User: Which surface of this bacterial ArsR family transcriptional regulator does my antibody Fv cover?

Target: MAKALDPHCRAFQSAIDLLARPWTGLILGLLQGGPLRFSELEERAQGVGAKTLSARLKELEARDVVARHVEAGPPVRVRYALTPRGQAFEGVAAAIERWGRVLVAEEAGPRAKTR

Starting Fv: VH: QVQLQQPGAELVKPGASVKLSCKASGYSFTIYYMNWVKQRPGQGLEWIGNVYPGDGGTNYNEKFKNKATLTVDTSSSTAYMQLSSLTSDDSAFYYCVRFDTWETSYWGQGTLVTVSA VL: EIVMTQAAPSVPVTPGESVSISCRSSKSLRGFLGIIRLNWFLQRPGQSPQLLIYRASNRASGVPDRFSGSGSETAFTLRTSRVEAEDVGVYYCMQHDYFSSTFGSGTKLELK

In silico complex, binder last:
């Protein structure tokens, strides 16, 4: 391997790779509203299976983007929350939403003749 | 059940400081922002700022950044707001609040601060 | 910084009427996944504020179904049908995220 890519390029690619995993963006978006239990995430992320949801949460924990918190008491409850590192996603989410608006802005397609 | 306990009143002299407390119970204190809100009698609500108890990080409304200091003591699940250089304009109710996006919002009963010579 | 505007400081009503209260934001409140962090609170005389509506259109637990919220982006409306005496108070819209919250100035609902 010749020269390593610029460190900023590797950081950018790492972020893209994380967000490219199915359901990751949705999980992060839901947790922007505050801590949620596994069942609440599963309910709101309709279509994700429990195995997939668990795997994504573990990946996000490993990157210190999400933390798993155990609440004492009968019964013991578990909630997932964004860490301060994960909370920084809010600015990214806003930028993605802005760009998404550009991407879906209608070409006022004249279109077109009969489409 | 979630509770936010605040003392009912504080009487203080102009120019002094006061430190208001908000004792939280019934939830994981470290993972929810604690917010503070000012309301003068008969007036509207003003957001002062918040604190994240997990790391002590704060955000302030620019209007209050030189008036209020927000801290937490995680061992006692208590949030604090110190108000400095008190004037009559600081006489108000002060609420601690846990906001949430999904369906819950918890308010303390408020502390009435009266600044009087 | 986001400015929240409630143009009407008060709205007089007769019991049984329907009423709408408006709120505008200086910037879009539509977030990622279409989540709009816009709340409506009612503060009855002598009480702490009570959550009525969260995410612009969802009633909080225990709130009567005569209350509804609508809107997206920058324009929001709280509507209550068949106003009752217990609905008297000041209504506030509020936006929030991790970094800031902003209240509207409030709209007082008064019986004629």
């Amino acid at each position: 391997m010749a020269k390593a890519l610029d460190p900023h390029c590797r950081a950018f690619q790492s972020a893209i790779d994380l967000l490219a995993r199915p359901w990751t963006g949705l999980i992060l978006g839901l947790l922007q509203g505050g801590p949620l239990r596994f069942s609440e995430l599963e309910e709101r992320a309709q279509g994700v299976g429990a195995k997939t949801l668990s795997a994504r949460l573990k990946e996000l924990e490993a990157r210190d983007v999400v933390a798993r918190h155990v609440e004492a008491g009968p019964p013991v409850r578990v909630r997932y929350a964004l860490t301060p590192r994960g909370q920084a996603f809010e600015g990214v989410a806003a930028a993605i939403e802005r760009w998404g608006r550009v991407l879906v802005a209608e070409e006022a397609g004249p279109r077109a003749k009969t489409r | 059940q979630v509770q936010l306990q605040q003392p009912g009143a504080e009487l203080v002299k102009p120019g002094a400081s006061v430190k208001l407390s908000c004792k939280a119970s019934g939830y994981s204190f470290t993972i929810y922002y604690m917010n503070w809100v000012k309301q003068r009698p008969g007036q509207g609500l003003e957001w002062i700022g918040n604190v994240y108890p997990g790391d002590g990080g704060t955000n302030y409304n620019e209007k209050f950044k030189n008036k209020a200091t927000l801290t937490v003591d995680t061992s006692s699940s208590t949030a604090y707001m110190q108000l400095s250089s008190l004037t009559s304009d600081d006489s108000a109710f002060y609420y601690c609040v846990r906001f949430d996006t999904w369906e819950t919002s918890y308010w303390g009963q408020g502390t009435l601060v009266t600044v009087s010579a | 910084e986001i400015v929240m505007t409630q143009a009407a400081p008060s709205v007089p009503v007769t019991p049984g009427e329907s009423v709408s209260i408006s709120c505008r934001s200086s910037k879009s409140l539509r977030g990622f996944l279409g989540i709009i962090r816009l709340n409506w609170f009612l503060q009855r005389p002598g009480q702490s504020p009570q959550l009525l509506i969260y995410r612009a259109s969802n009633r909080a637990s225990g709130v009567p179904d005569r209350f509804s919220g609508s809107g997206s982006e920058t324009a929001f409306t709280l509507r209550t049908s068949r106003v009752e005496a217990e609905d008297v108070g000041v209504y506030y819209c509020m936006q929030h995220d991790y970094f800031s919250s902003t209240f509207g100035s409030g709209t007082k609902l008064e019986l004629k």

Reply: It covers a helical patch around target Gly29 to Gly33, the following loop, a strand bearing His69 and Glu71, and a helix bearing Pro84, Gln87 and Glu90. Numbering is sequential along each chain, not an antibody scheme. All structures and outcomes here are predictions, with no binding measurements behind them.

User: What happens with heavy Tyr52Arg + light Arg30Tyr + light Phe32Arg + light Arg37Lys?

Reply: Heavy Tyr52 rests on target Pro84, and light Arg30 lies near target Arg101. Light Phe32 fits against target Gly25, Gly29, Phe89, Ala93 and Ile96, while light Arg37 bonds to the target's Gln32 backbone and Glu90 carboxylate. Predicted affinity decreases relative to the start. No reliable pose emerges; a charge in the phenylalanine's nonpolar site is one possible cause.

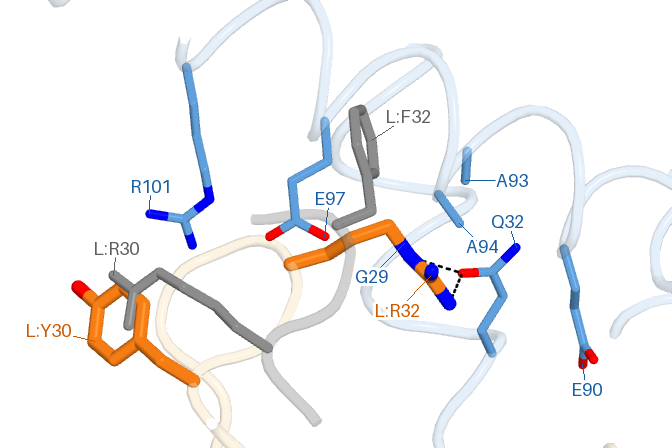
Light Phe32Arg and Arg30Tyr near target Gly29, Ala93 and Arg101, with old side chains gray, new ones orange and target residues blue. Throughout, dashed lines are the polar contacts of just the one model drawn; a bond that most other predictions lack is treated as absent in the text.

User: And heavy Thr101Ser?

Reply: The threonine lies against target Gly33, their backbones hydrogen-bonded. This mutant shows a large predicted loss. Its placement is uncertain, and since serine could make the same backbone bond, the contacts do not explain the result.

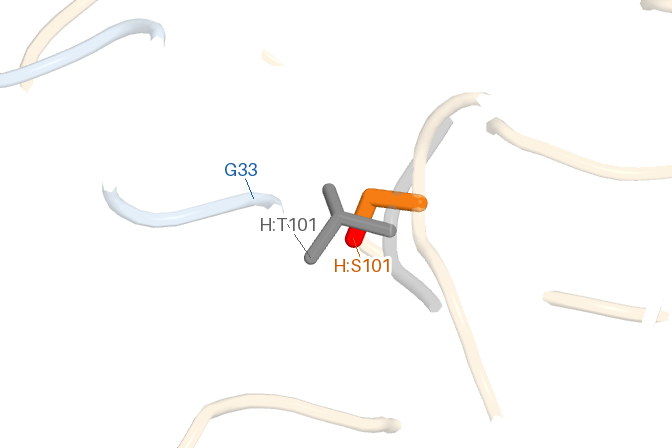
Heavy Thr101Ser beside target Gly33.

User: How about heavy Tyr52Asp + light Ser28Phe + light Arg30Ala + light Leu33Phe?

Reply: Heavy Tyr52 covers target Pro84, light Ser28 and Arg30 sit near target Arg101, and light Leu33 meets target Leu26 and Gly29. Predicted affinity falls sharply, without a dependable pose. Aspartate may suit proline poorly, or phenylalanine may crowd the helix, but the effects cannot be separated.

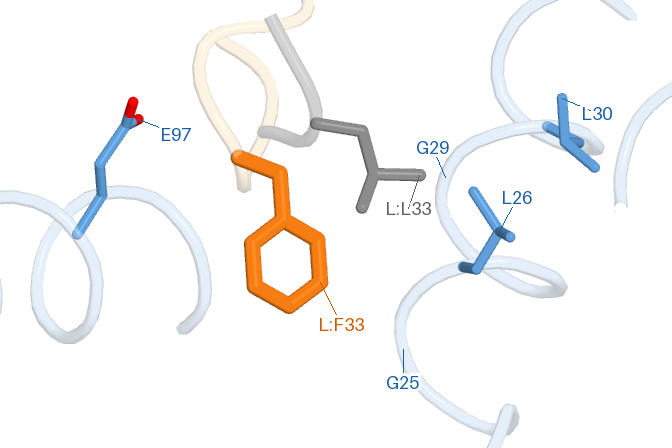
Light Leu33Phe with target Gly25, Leu26, Gly29 and Leu30.

User: What does light Tyr98Ile do?

Reply: This CDR-L3 tyrosine hydrogen-bonds to the target's Leu31 backbone and lies against its Gln32, Leu82 and Gln87. The mutant underperforms badly in silico. Its contacts are unresolved, but isoleucine lacks both the ring and the hydroxyl, which probably matters.

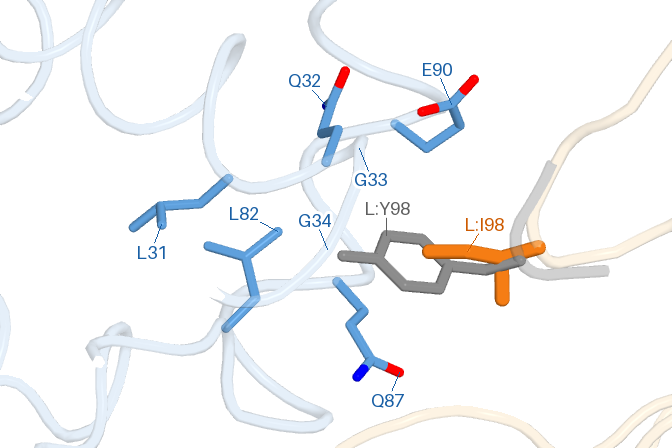
Light Tyr98Ile among target Leu31, Gln32, Leu82 and Gln87.

User: And heavy Asp100Arg + heavy Trp102Ile + light Ser28Pro + light Phe32Leu?

Reply: Heavy Asp100 grazes target Gly33 and Gly34. Heavy Trp102 bonds to the target's Leu30 backbone and also covers its Gly33, Leu36 and Arg44. Light Ser28 is peripheral, and light Phe32 fills the site by target Phe89. The predicted loss is large, and no trustworthy pose remains. Shrinking two well-packed aromatics is a plausible cause, though neither is tested alone.

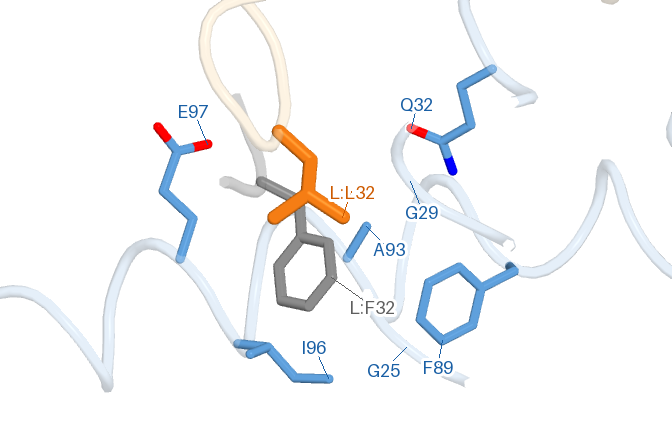
Light Phe32Leu with target Gly29, Phe89, Ala93 and Ile96.

User: What about light Asp97Glu?

Reply: The aspartate, in CDR-L3, touches target Glu90 despite their shared negative charge. Predicted affinity decreases steeply. The geometry is uncertain, but a longer acid may bring the repelling charges closer.

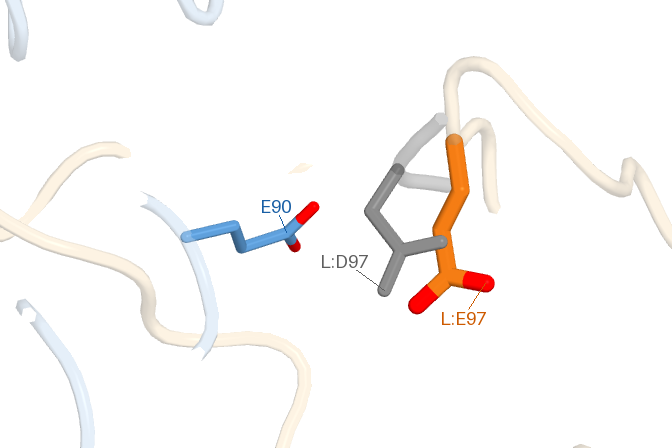
Light Asp97Glu next to target Glu90.

User: How does heavy Thr101Lys + light Arg30Gln + light Leu33Asn + light Tyr98Phe fare?

Reply: In that order, the original residues sit by target Gly33, Arg101, Leu26 and Leu31. The mutant greatly underperforms the starting design in silico and cannot be placed reliably. Losing the tyrosine's hydroxyl or making the leucine site polar could contribute, as could the other substitutions.

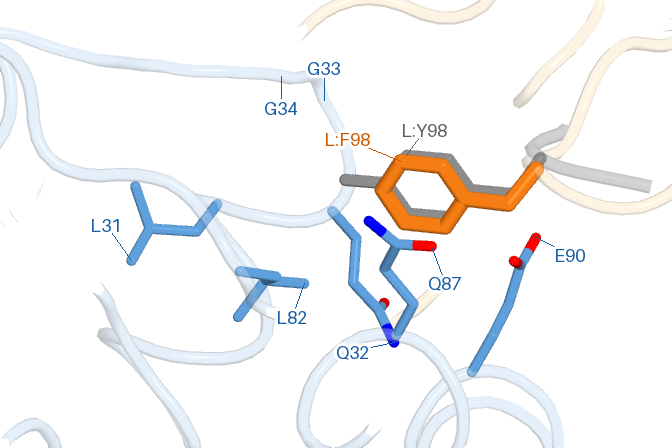
Light Tyr98Phe near target Leu31, Gln32 and Gln87.

User: And heavy Asp55Asn?

Reply: This CDR-H2 aspartate only brushes target Pro84. The result is a predicted gain, making this mutant the current lead. Asparagine touches Pro84 just as lightly, while light Asp97 stops pressing against target Glu90. Removing a negative charge at the rim may help, although the local contacts show no clear cause.

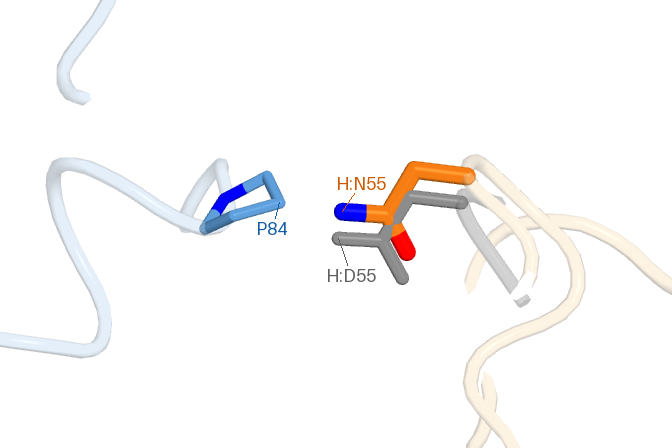
Heavy Asp55Asn beside target Pro84.

User: What if light Ile35Arg is added to that?

Reply: The isoleucine, in CDR-L1, skims target Gly29 and Leu30. Predicted affinity drops far below that of the current lead. No credible pose results; a long, charged side chain probably fits poorly beside this nonpolar stretch.

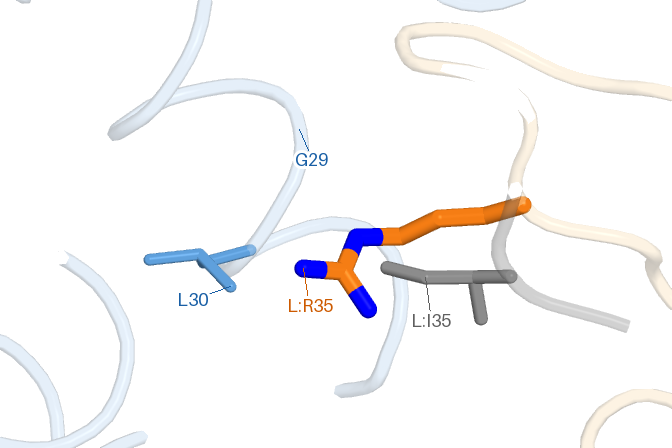
Light Ile35Arg by target Gly29 and Leu30.

User: And heavy Ser28Thr?

Reply: This CDR-H1 serine lies against target Glu71. The mutant underperforms in silico. Threonine only grazes target His69 and Val70, and light Phe99 loses its contact with target Glu90, suggesting that the added methyl shifts how the Fv sits.

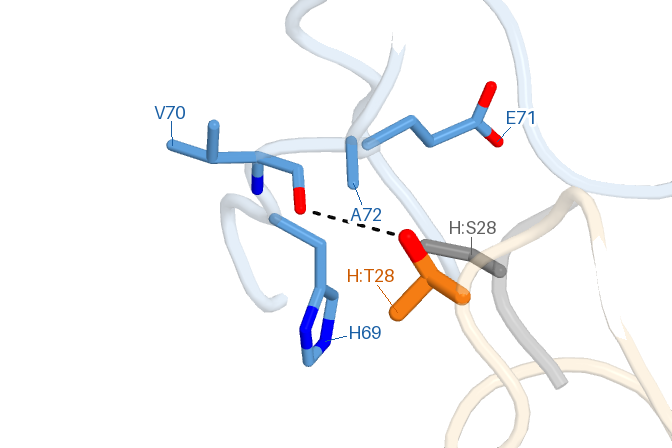
Heavy Ser28Thr along target His69, Val70 and Glu71.

User: What comes of heavy Tyr52Ile?

Reply: The tyrosine's ring, in CDR-H2, rests on target Pro84. Replacing it brings a large predicted loss, with no well-defined pose. Aromatic faces pair well with proline rings, and a branched aliphatic side chain is probably a poor substitute.

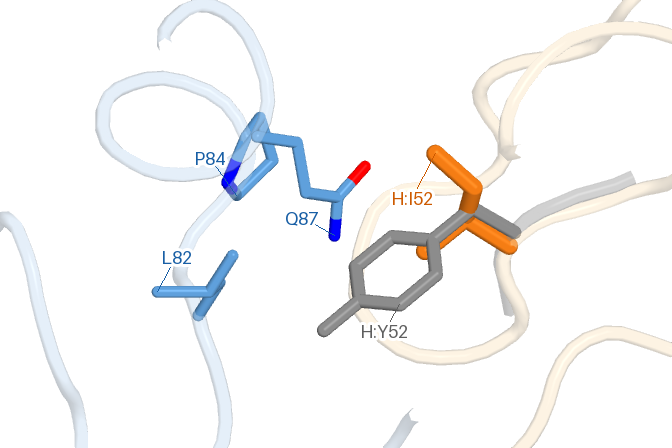
Heavy Tyr52Ile, overlaid on the earlier design's pose, with target Leu82, Pro84 and Gln87.

User: How about heavy Asp100Asn?

Reply: In the current lead, this CDR-H3 aspartate just reaches target Gly33. Predicted affinity increases, so the substitution is carried forward alongside heavy Asp55Asn. The Gly33 contact stays marginal, but heavy Glu103 gains a salt bridge with target Arg79. Neutralizing a nearby acid may let the loop settle into that pairing.

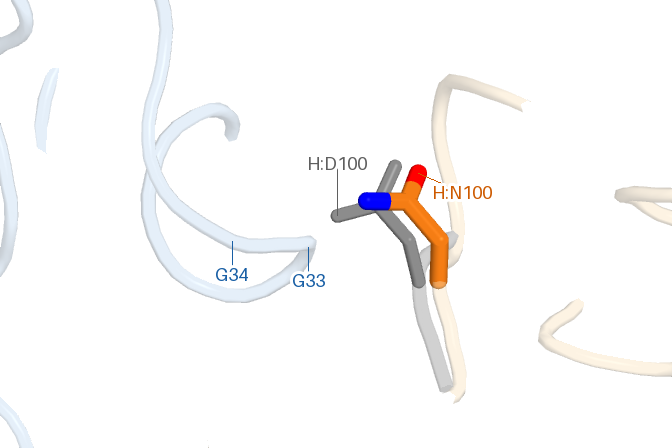
Heavy Asp100Asn beside target Gly33 and Gly34.

User: And heavy Tyr33Gly + heavy Tyr52Ala + heavy Glu103Leu + light Ser28Asn?

Reply: Heavy Tyr33 hydrogen-bonds to target Gln87, heavy Tyr52 covers target Pro84, heavy Glu103 pairs with target Arg79, and light Ser28 brushes target Arg101. Predicted affinity decreases greatly, leaving the pose in doubt. Stripping away both rings and the salt bridge probably removes too much, though their shares are unknown.

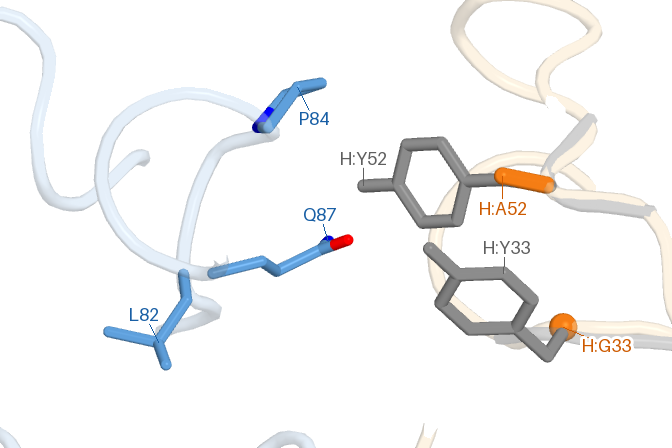
Heavy Tyr52Ala and Tyr33Gly, overlaid on the earlier design's pose, with target Leu82, Pro84 and Gln87.

User: What about heavy Tyr52Trp + heavy Thr101Ala + light Gly31Thr + light Asp97Ser?

Reply: The heavy residues contact target Pro84 and Gly33, respectively. Light Gly31 skims target Glu97, and light Asp97 remains near the like charge of target Glu90. This mutant outperforms the current lead in silico and replaces it.

Tryptophan keeps the Pro84 contact, and alanine keeps the backbone bond to Gly33. Light Thr31 grazes target Gln32, as light Ser97 does target Glu90. Elsewhere, heavy Tyr32 gains contact with target Arg79, and heavy Asn100 and Trp102 with target Gly34. Packing is lost between heavy Ser28 and target Glu71, heavy Ile31 and target Pro35, and light Phe32 and target Ile96. A broader ring and less repulsion may both help, but no substitution can be credited alone.

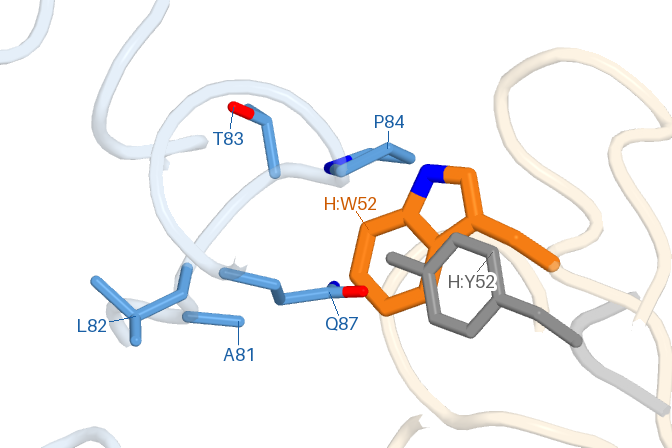
Heavy Tyr52Trp with target Leu82, Thr83, Pro84 and Gln87.

User: Which design comes out best overall?

Reply: That mutant does, with a large predicted gain over the start. It carries heavy Tyr52Trp + heavy Asp55Asn + heavy Asp100Asn + heavy Thr101Ala + light Gly31Thr + light Asp97Ser.

Final Fv: VH: QVQLQQPGAELVKPGASVKLSCKASGYSFTIYYMNWVKQRPGQGLEWIGNVWPGNGGTNYNEKFKNKATLTVDTSSSTAYMQLSSLTSDDSAFYYCVRFNAWETSYWGQGTLVTVSA VL: EIVMTQAAPSVPVTPGESVSISCRSSKSLRTFLGIIRLNWFLQRPGQSPQLLIYRASNRASGVPDRFSGSGSETAFTLRTSRVEAEDVGVYYCMQHSYFSSTFGSGTKLELK

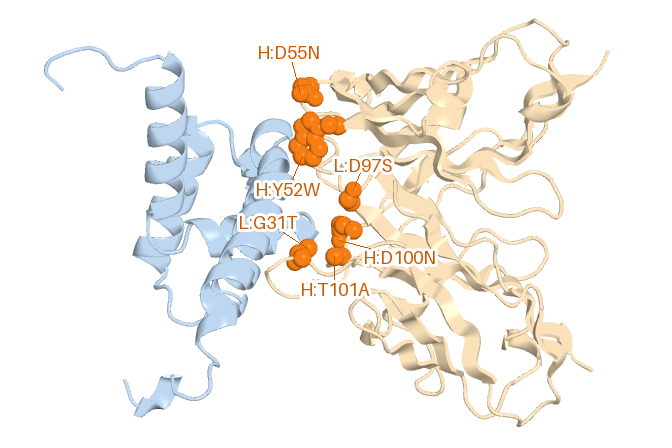
The whole final complex, with the target pale blue, the binder pale orange and side chains that differ from the start as orange spheres.

User: So what does this target want from a binder?

Reply: The predictions favor aromatic side chains at the core. The clearest cases are tyrosine or tryptophan at heavy 52 over target Pro84, and light Tyr98 bonding to the target backbone at Leu31 and Gly34. Heavy Trp102 by target Leu30, heavy Tyr33 on target Gln87, and light Phe32 and Leu33 around target Gly29 also look important, though they are changed only in combinations. Heavy 101 contributes a backbone bond to target Gly33, modelled with threonine or alanine.

Around that core, they favor neutral asparagine at heavy 55 and 100, and possibly a small neutral residue at light 97. Opposite charges pair up in the final model: heavy Glu103 with target Arg79, light Arg37 with target Glu90, and light Arg30 with target Glu97.

They disfavor isoleucine in place of the rings at heavy 52 and light 98, a longer acid facing target Glu90, and arginine at light 35 beside the nonpolar helix. Even conservative substitutions need checking, since serine at heavy 101 and threonine at heavy 28 both bring predicted losses.